# An antibody Fv against HypA

The target was the bacterial hydrogenase maturation factor HypA.

Target sequence: MHELSIAQGILDIIRDEAEKNSIERISAVRLKLGKLTAVEPSSLSFCFELITKGTLAEGARLEIETVPITGRCAQCGREFTLEDPFCNCPGCQGLKIDILTGREFYICEIETDD

Starting Fv, numbered sequentially along each chain: VH: DVQLQESGPGLVKPSQSLSLTCSVTGYPITSNHDLNWIRQFPGNKLEWMGYISGGGRTRYNPSLKNRVSITRDTSKNQFFLKLNSVTAEDTARYYCTRLNFAFDYWGQGTLVTVSA VL: DIVMTQSQKFMSTSVGDRVSITCKASQNVRDRLAWYQQKPGQSPKLLIYSTSTRKTGVPDRFTGSGSGTDFTLTINNMKSEDLADYFCQQDRGHPYTFGAGTKLELK

Here is the predicted structure of the unmutated complex.
């Protein structure tokens, strides 16, 4: 259900871009998807395949690049990769970490048949 | 688990057509990844030949000058390569592959020799 | 066609070395650059895609870098199992094209 609504939103963006640029057929879409969004890539791909049938994006590749969670320690300023948002700084063991990446959700590229 | 496997005759006479089959398991060929044919010549040069998309659309390397066609049978989960009017220069190992950011799964490849 | 050039056809190296294999594109390919490893009698194996992203299961001693037209595959702490041919490949433009390869050999 959540991934289906997201897939519809992606298709709506593609349709808008295609109208602006007189594009008739989409062959691929590249997407950045942060791990903090909790969106499952395989579920999103499945939903995208379903909703794109009969549209300009039918059969288009959906290439999903996951973006890891990164943060900066508020105490020492070190930047590092996290497995979850509640870990300690590996340098100074500080508990307050500012999240820098992992919330991304956007279309990077659209490939056309031209 | 995704697997691709090439099959077909290993020997083809000049001027005939080369026909190969890629059998795909663990992944429906109607899914939204492009399925490709790539060949490797003696001397290791790799050449992309073309693809068929999950929607059935094809694109070919212009260097093959309309000699190539790629088709599929979705009920068997297979896709096919046909290369017409072959010469000795078409002798190569032929691979089927999947494109997902890059060619992430490859078959073992099948050697096709074009000789009188 | 976008020409992918690997100027070093052969590289002699030793176990434990840091090895850098270069690839130059004739046109800007953005980050659409992949690296493959091929051992004798085997199919190519994807190592790096999108310039610097390792495929799952590839050891972290393999790193990719570069952008636009100039790209590098680096192997830190080279191991005997890393002796192979290495190919770069672009998928920014059709036709998709490969470099001619770089063979790693022992000194």
């Amino acid at each position: 259900m959540h991934e289906l609504s997201i897939a519809q939103g992606i298709l709506d963006i593609i349709r808008d871009e295609a109208e602006k640029n007189s594009i008739e057929r989409i062959s691929a879409v590249r997407l950045k998807l942060g791990k903090l969004t909790a969106v499952e890539p395989s579920s999103l791909s499945f939903c995208f395949e379903l909703i794109t049938k009969g549209t300009l994006a039918e059969g288009a590749r959906l290439e999903i690049e996951t973006v890891p969670i990164t943060g900066r320690c508020a105490q020492c300023g070190r930047e590092f990769t996290l497995e979850d948002p509640f870990c300690n700084c590996p340098g100074c063991q500080g508990l307050k970490i500012d999240i820098l990446t992992g919330r991304e959700f956007y279309i990077c590229e659209i490939e056309t048949d031209d | 688990d995704v697997q691709l496997q090439e099959s077909g005759p290993g020997l083809v006479k000049p001027s005939q057509s080369l026909s190969l089959t890629c059998s795909v398991t663990g992944y429906p060929i109607t899914s939204n990844h492009d399925l490709n044919w790539i060949r490797q010549f003696p001397g290791n040069k790799l050449e992309w030949m073309g693809y068929i998309s999950g929607g059935g659309r094809t694109r070919y390397n212009p260097s093959l000058k309309n000699r190539v066609s790629i088709t599929r049978d979705t009920s068997k989960n297979q896709f096919f390569l046909k290369l017409n009017s072959v010469t000795a220069e078409d002798t190569a190992r032929y691979y089927c592959t999947r494109l997902n950011f890059a060619f992430d799964y490859w078959g073992q490849g099948t050697l096709v020799t074009v000789s009188a | 066609d976008i020409v992918m050039t690997q100027s070093q056809k052969f590289m002699s190296t030793s176990v434990g070395d840091r090895v850098s294999i270069t690839c130059k594109a004739s046109q800007n390919v953005r980050d659409r650059l992949a690296w493959y490893q091929q051992k004798p009698g085997q199919s190519p194996k994807l190592l790096i895609y999108s310039t610097s992203t390792r495929k799952t299961g590839v050891p972290d001693r393999f790193t990719g870098s570069g952008s636009g037209t100039d790209f590098t595959l680096t192997i830190n702490n080279m191991k005997s199992e890393d002796l192979a041919d290495y190919f770069c490949q672009q998928d920014r433009g059709h036709p998709y094209t490969f470099g001619a390869g770089t063979k790693l050999e022992l000194k």

All structures and binding effects described here were computed, and none was measured.

## CDR-L2 and CDR-H3

The first round made L:S50Q in CDR-L2, and predicted affinity fell. (H: and L: mark the antibody's heavy and light chains; residues without a prefix are the target's.) L:Ser50 had only grazed Arg30, and with glutamine there the Fv could not be placed reliably on HypA. The longer side chain may have lacked room, but there were no trustworthy new contacts to confirm that.

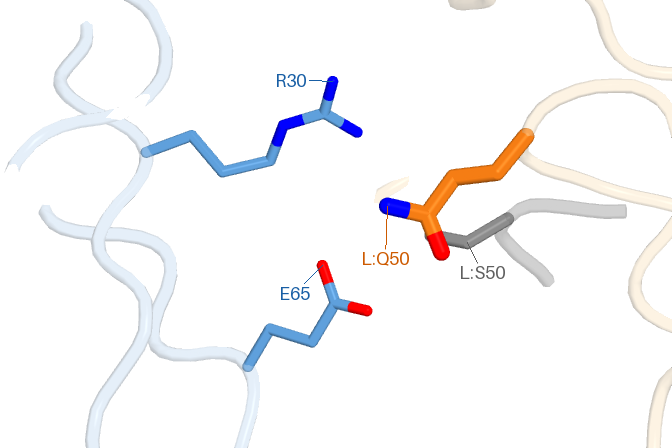
L:S50Q near target Arg30 and Glu65, with the old side chain in gray, the new one in orange and the target's residues in blue. Each close-up shows one of several predicted models, with close polar atoms joined by dashes; some don't hold up in repeat predictions, and the text doesn't count them.

With H:L99W in CDR-H3, the modelled interaction got weaker. H:Leu99 had packed against Arg61, on a strand of the target, whereas the tryptophan variant had no well-defined binding mode. Aromatic rings often sit well against arginine, so the likelier trouble was the size or shape of the fused indole.

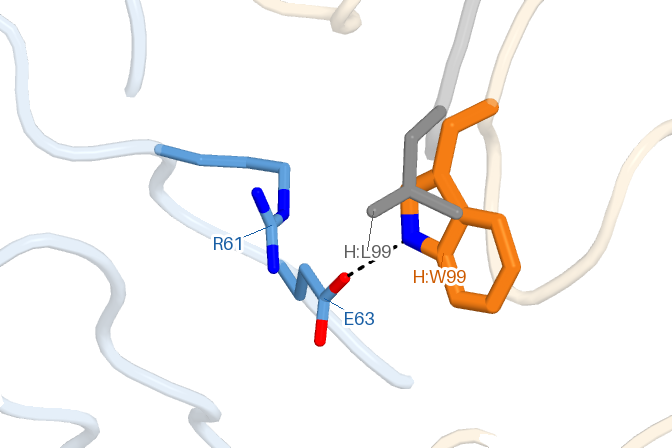
H:L99W with target Arg61 and Glu63.

## The heavy chain along the target's loops

H:G55R, in CDR-H2, ranked worse than the starting design. The glycine had made marginal contact with Gly59 in a target loop, and the arginine left the docking uncertain. Glycine takes little space and allows backbone angles that other residues resist, and either property could have mattered in this glycine-rich stretch.

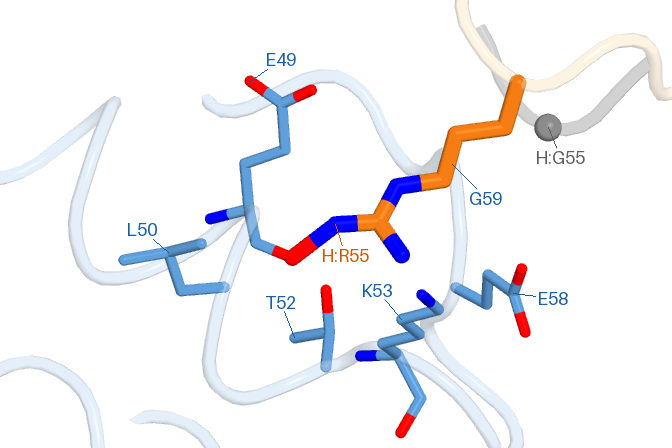
H:G55R with target residues including Glu49, Glu58 and Gly59.

Computed binding went down with H:R57P in the same CDR. H:Arg57 had formed a salt bridge with Asp113, hydrogen-bonded to the backbone of Ile26 and Glu58, and lain against Arg25 despite their shared charge. Proline has neither the reach nor the hydrogen-bond donors for that job, and it constrains the backbone too. Those losses plausibly explained why no convincing complex emerged.

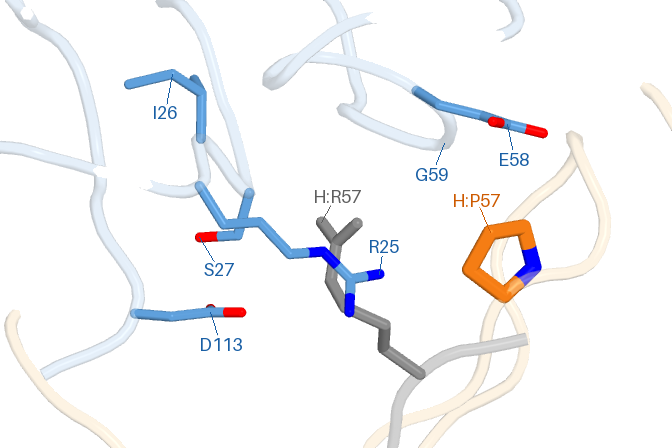
H:R57P with target residues including Arg25, Ile26, Glu58 and Asp113.

The next round tried H:N32R in CDR-H1, and predicted affinity fell. H:Asn32 had nestled between the helical Glu49 and the loop residues Gly59 and Ala60. It hydrogen-bonded to the backbone of Ala60, and through its own backbone to Glu49. Arginine might look a natural partner for that glutamate, but the variant's position on the target was unresolved, suggesting that a compact fit mattered more than opposite charge.

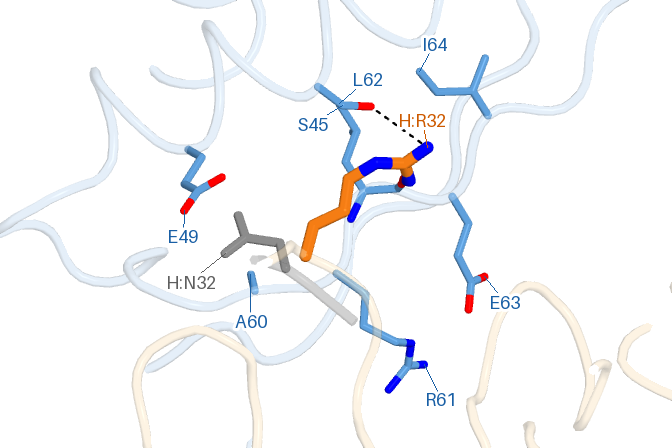
H:N32R with target residues including Glu49, Ala60 and Arg61.

Back in CDR-H2, H:S53Y made the modelled interaction weaker. The serine had just brushed Gly59, and the tyrosine gave no dependable arrangement of the two proteins. A rigid ring was probably too bulky so near the target's main chain. The starting design remained the best design so far.

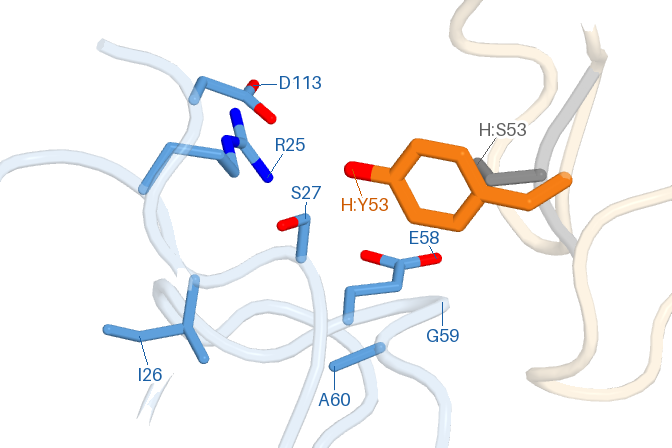
H:S53Y, laid onto the earlier design's pose, with target residues including Arg25, Glu58 and Gly59.

## The light chain at Glu109 and Glu111

L:R30K in CDR-L1 left predicted affinity about unchanged and was not kept. L:Arg30 had formed a salt bridge with Glu109, while the lysine found no lasting partner. That bridge apparently contributed little, perhaps because L:Arg32 also paired with the same glutamate.

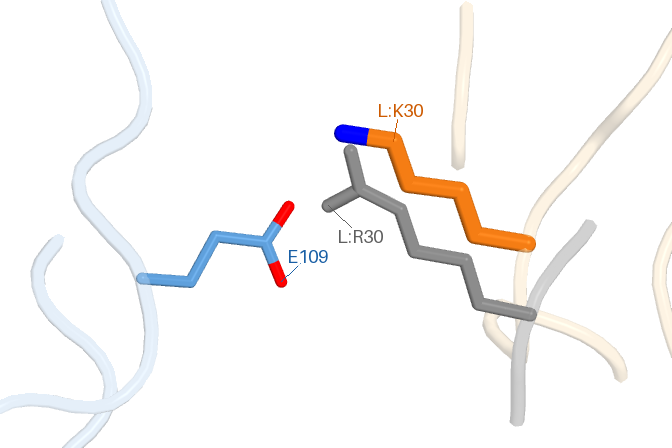
L:R30K with target Glu109.

Computed binding went up with L:H94K in CDR-L3. The histidine had scarcely reached Glu111, a strand residue near the target's C-terminus, but the lysine formed a salt bridge with it. Lysine is longer and reliably positive, whereas histidine is mostly neutral at physiological pH, so reach and charge probably both helped. This variant became the best design so far.

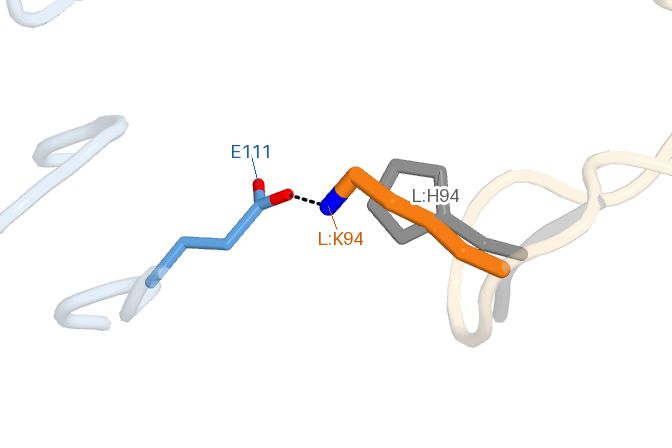
L:H94K with target Glu111.

## CDR-H2 at Gly59

H:S53N was added to that design, and the modelled interaction got stronger. Where serine had made only glancing contact, asparagine packed against Gly59 and hydrogen-bonded to its backbone. A target glycine offers only main chain to bind, and a short amide seemed able to reach it without the crowding suspected for tyrosine. The substitution was carried forward with L:H94K.

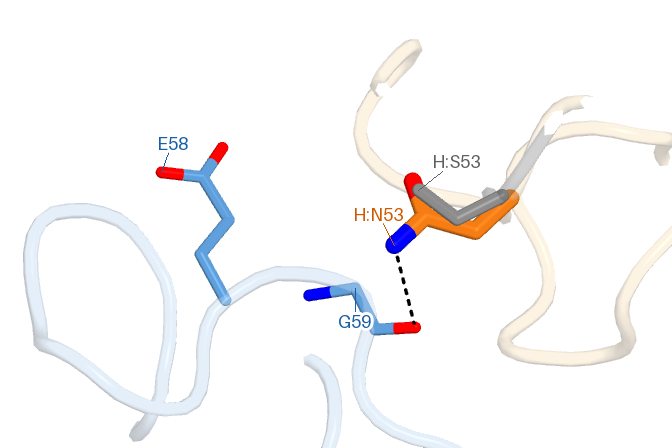
H:S53N with target Glu58 and Gly59.

## Around the strand from Arg61 to Glu65

L:Y96L in CDR-L3 ranked about level with the best design so far and was set aside. The tyrosine had lightly touched Arg61 and Glu111, and the leucine made no persistent contact. L:Arg32 also stopped packing against the target's Arg30. These contacts appeared to carry little of the interaction.

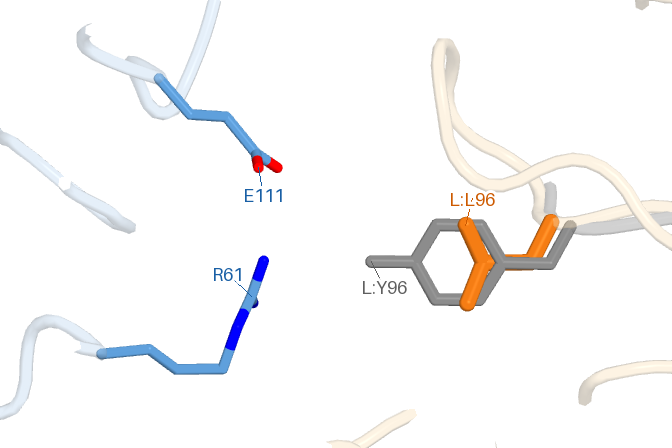
L:Y96L with target Arg61 and Glu111.

Predicted affinity rose with H:N100Y in CDR-H3. The asparagine had barely met Glu63. Tyrosine packed against that residue and hydrogen-bonded to the backbone of Leu62 and Ile64 on either side. Its ring supplies a broad surface and its hydroxyl can both donate and accept, a combination that probably suited the strand's available main-chain groups. It joined the two substitutions already kept.

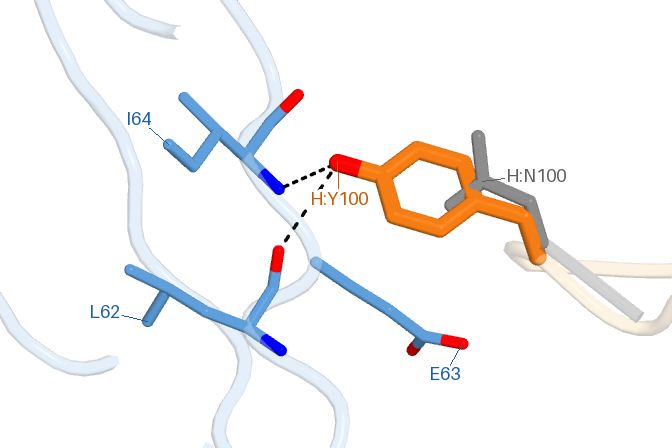
H:N100Y with target Leu62, Glu63 and Ile64.

Computed binding held roughly steady with L:K55R in CDR-L2, so the lysine stayed. Neither side chain engaged the target consistently, and little would be expected from exchanging one positive residue for another there. A salt bridge between H:Arg59 and Asp113 disappeared elsewhere in the model, with no evident cost.

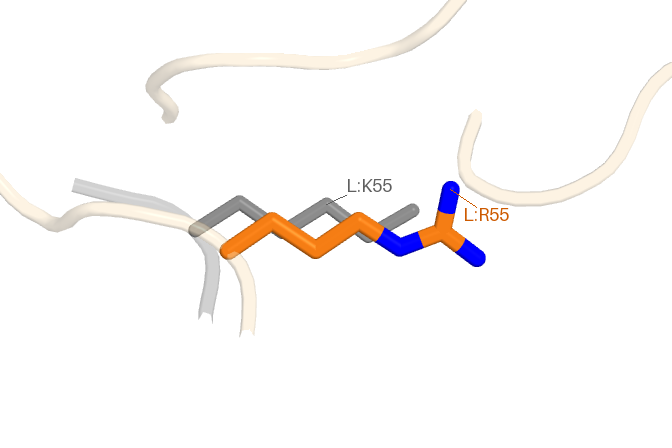
L:K55R, with no target residue close enough to be drawn.

H:Y100V ranked worse than the best design so far. Valine only skimmed Arg61 and Glu63, giving up the tyrosine's packing and its hydrogen bonds to Leu62 and Ile64. Next door, H:Phe101 lost its packing against Arg30 and its backbone hydrogen bond to Glu63. L:Arg32 also came off Arg30, and although it gained a salt bridge with Glu63, that glutamate now lay near the like-charged L:Asp91.

Taken with the asparagine, this suggested that neither a short polar residue nor a short hydrophobic one could do the work of H:Tyr100, which may also have steadied its neighbours. The tyrosine was retained.

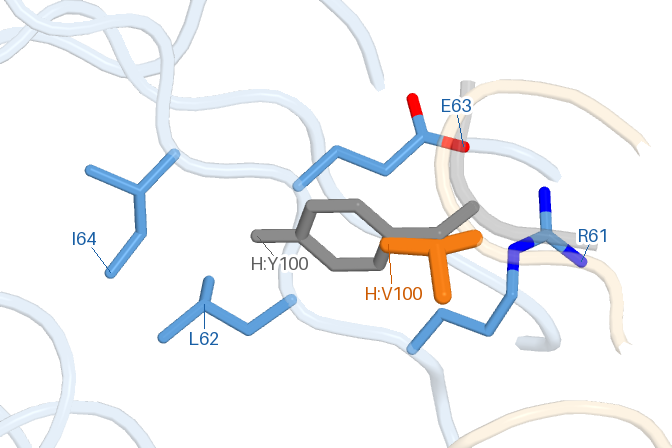
H:Y100V with target Arg61, Leu62, Glu63 and Ile64.

After L:D91S in CDR-L3, the modelled interaction was much as before, and the substitution was not adopted. Neither aspartate nor serine had a stable contact with HypA. L:Asp91 had come close to Glu63 in the valine variant, but with H:Tyr100 present there seemed to be no appreciable repulsion to relieve.

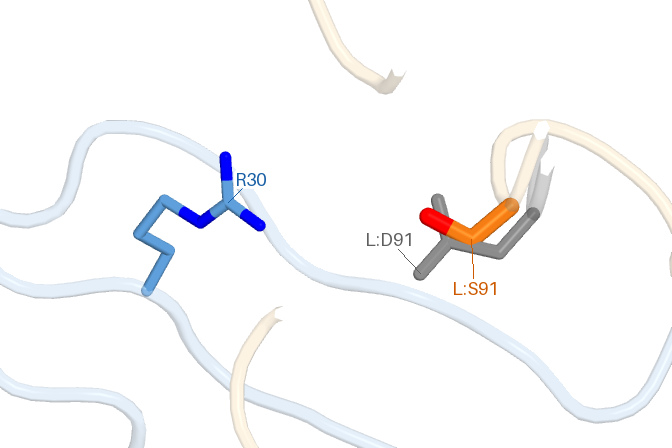
L:D91S with target Arg30.

H:L99F in CDR-H3 made predicted affinity rise. Phenylalanine packed against Arg61 just as leucine had, and the salt bridge from H:Arg59 to Asp113 dropped out, so the contacts alone did not explain the gain. A flat ring may have covered the arginine better, possibly through a cation–π interaction, while avoiding tryptophan's bulk. That comparison was imperfect, since tryptophan had been tried in the starting design. The H:Phe99 variant became the best design so far.

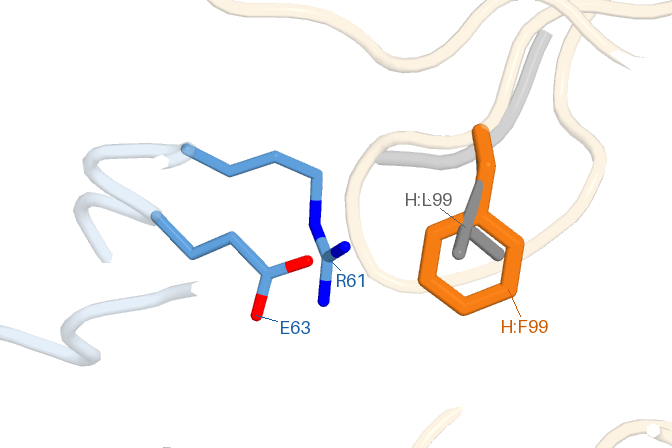
H:L99F with target Arg61 and Glu63.

## CDR-H1 between helix and loop

Computed binding went down with H:N32K. The lysine still packed against Glu49, and it picked up packing against Phe48 and a hydrogen bond to Thr52. However, it lost the asparagine's contact with Gly59 and Ala60, including the hydrogen bond to the Ala60 backbone, and H:Tyr100 no longer packed against Leu62. As with arginine, a long positive side chain seemed a poor replacement for a short amide fitted against the loop. H:Asn32 stayed.

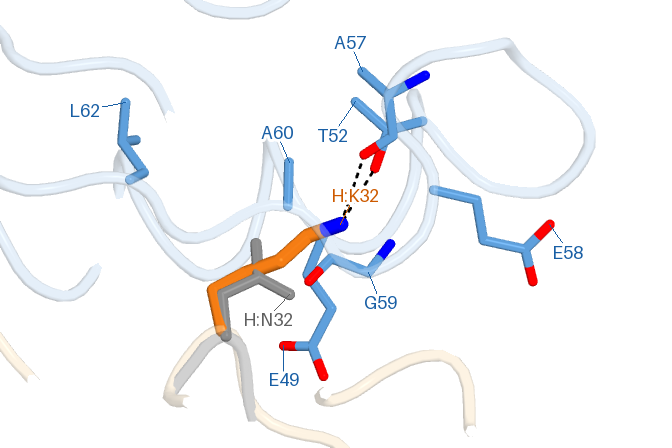
H:N32K with target residues including Glu49, Thr52, Gly59, Ala60 and Leu62.

## The complex and what HypA asks of a binder

The best design overall carried H:S53N + H:L99F + H:N100Y + L:H94K. It ranked far better than the starting Fv, and its interface was predicted with confidence.

Final sequence: VH: DVQLQESGPGLVKPSQSLSLTCSVTGYPITSNHDLNWIRQFPGNKLEWMGYINGGGRTRYNPSLKNRVSITRDTSKNQFFLKLNSVTAEDTARYYCTRFYFAFDYWGQGTLVTVSA VL: DIVMTQSQKFMSTSVGDRVSITCKASQNVRDRLAWYQQKPGQSPKLLIYSTSTRKTGVPDRFTGSGSGTDFTLTINNMKSEDLADYFCQQDRGKPYTFGAGTKLELK

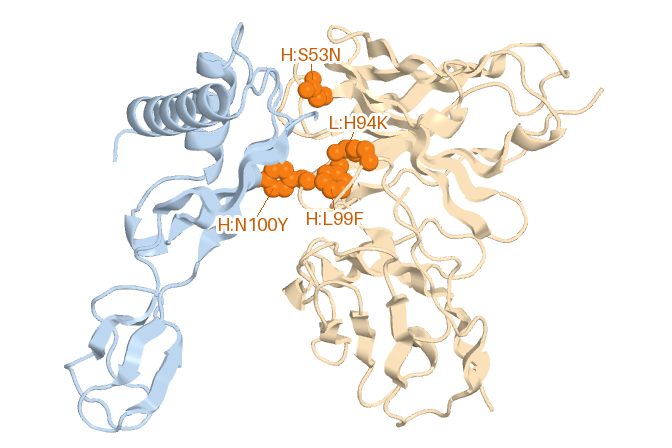
The whole final complex, with the target in pale blue, the binder in pale orange and the side chains that differ from the start as orange spheres.

The predictions favored aromatic residues in CDR-H3 along the target strand from Arg61 to Glu65. H:Phe99 packed against Arg61, which also formed a salt bridge with H:Asp34, and H:Tyr100 combined packing with hydrogen bonds to the strand's backbone. H:Phe101 covered Arg30 and Glu63 through Glu65, though it was never substituted and its share was untested.

At the loop from Glu58 to Ala60, the models preferred side chains that bonded to the main chain: compact amides at H:Asn32 and H:Asn53, and the long reach of H:Arg57, which also paired with Asp113. Positive charge was favored where it met the acidic C-terminal strand, as L:Lys94 did at Glu111. L:Arg32, also never varied, bridged to both Glu109 and Glu111.

The predictions argued against long basic residues at H:32 and H:55, tyrosine at H:53, proline at H:57, tryptophan at H:99, valine at H:100 and glutamine at L:50. The substitutions tried at L:30, L:55, L:91 and L:96 made little difference. What they favored throughout was a side chain of suitable size and chemistry that turned an existing contact, often a marginal one, into a better match.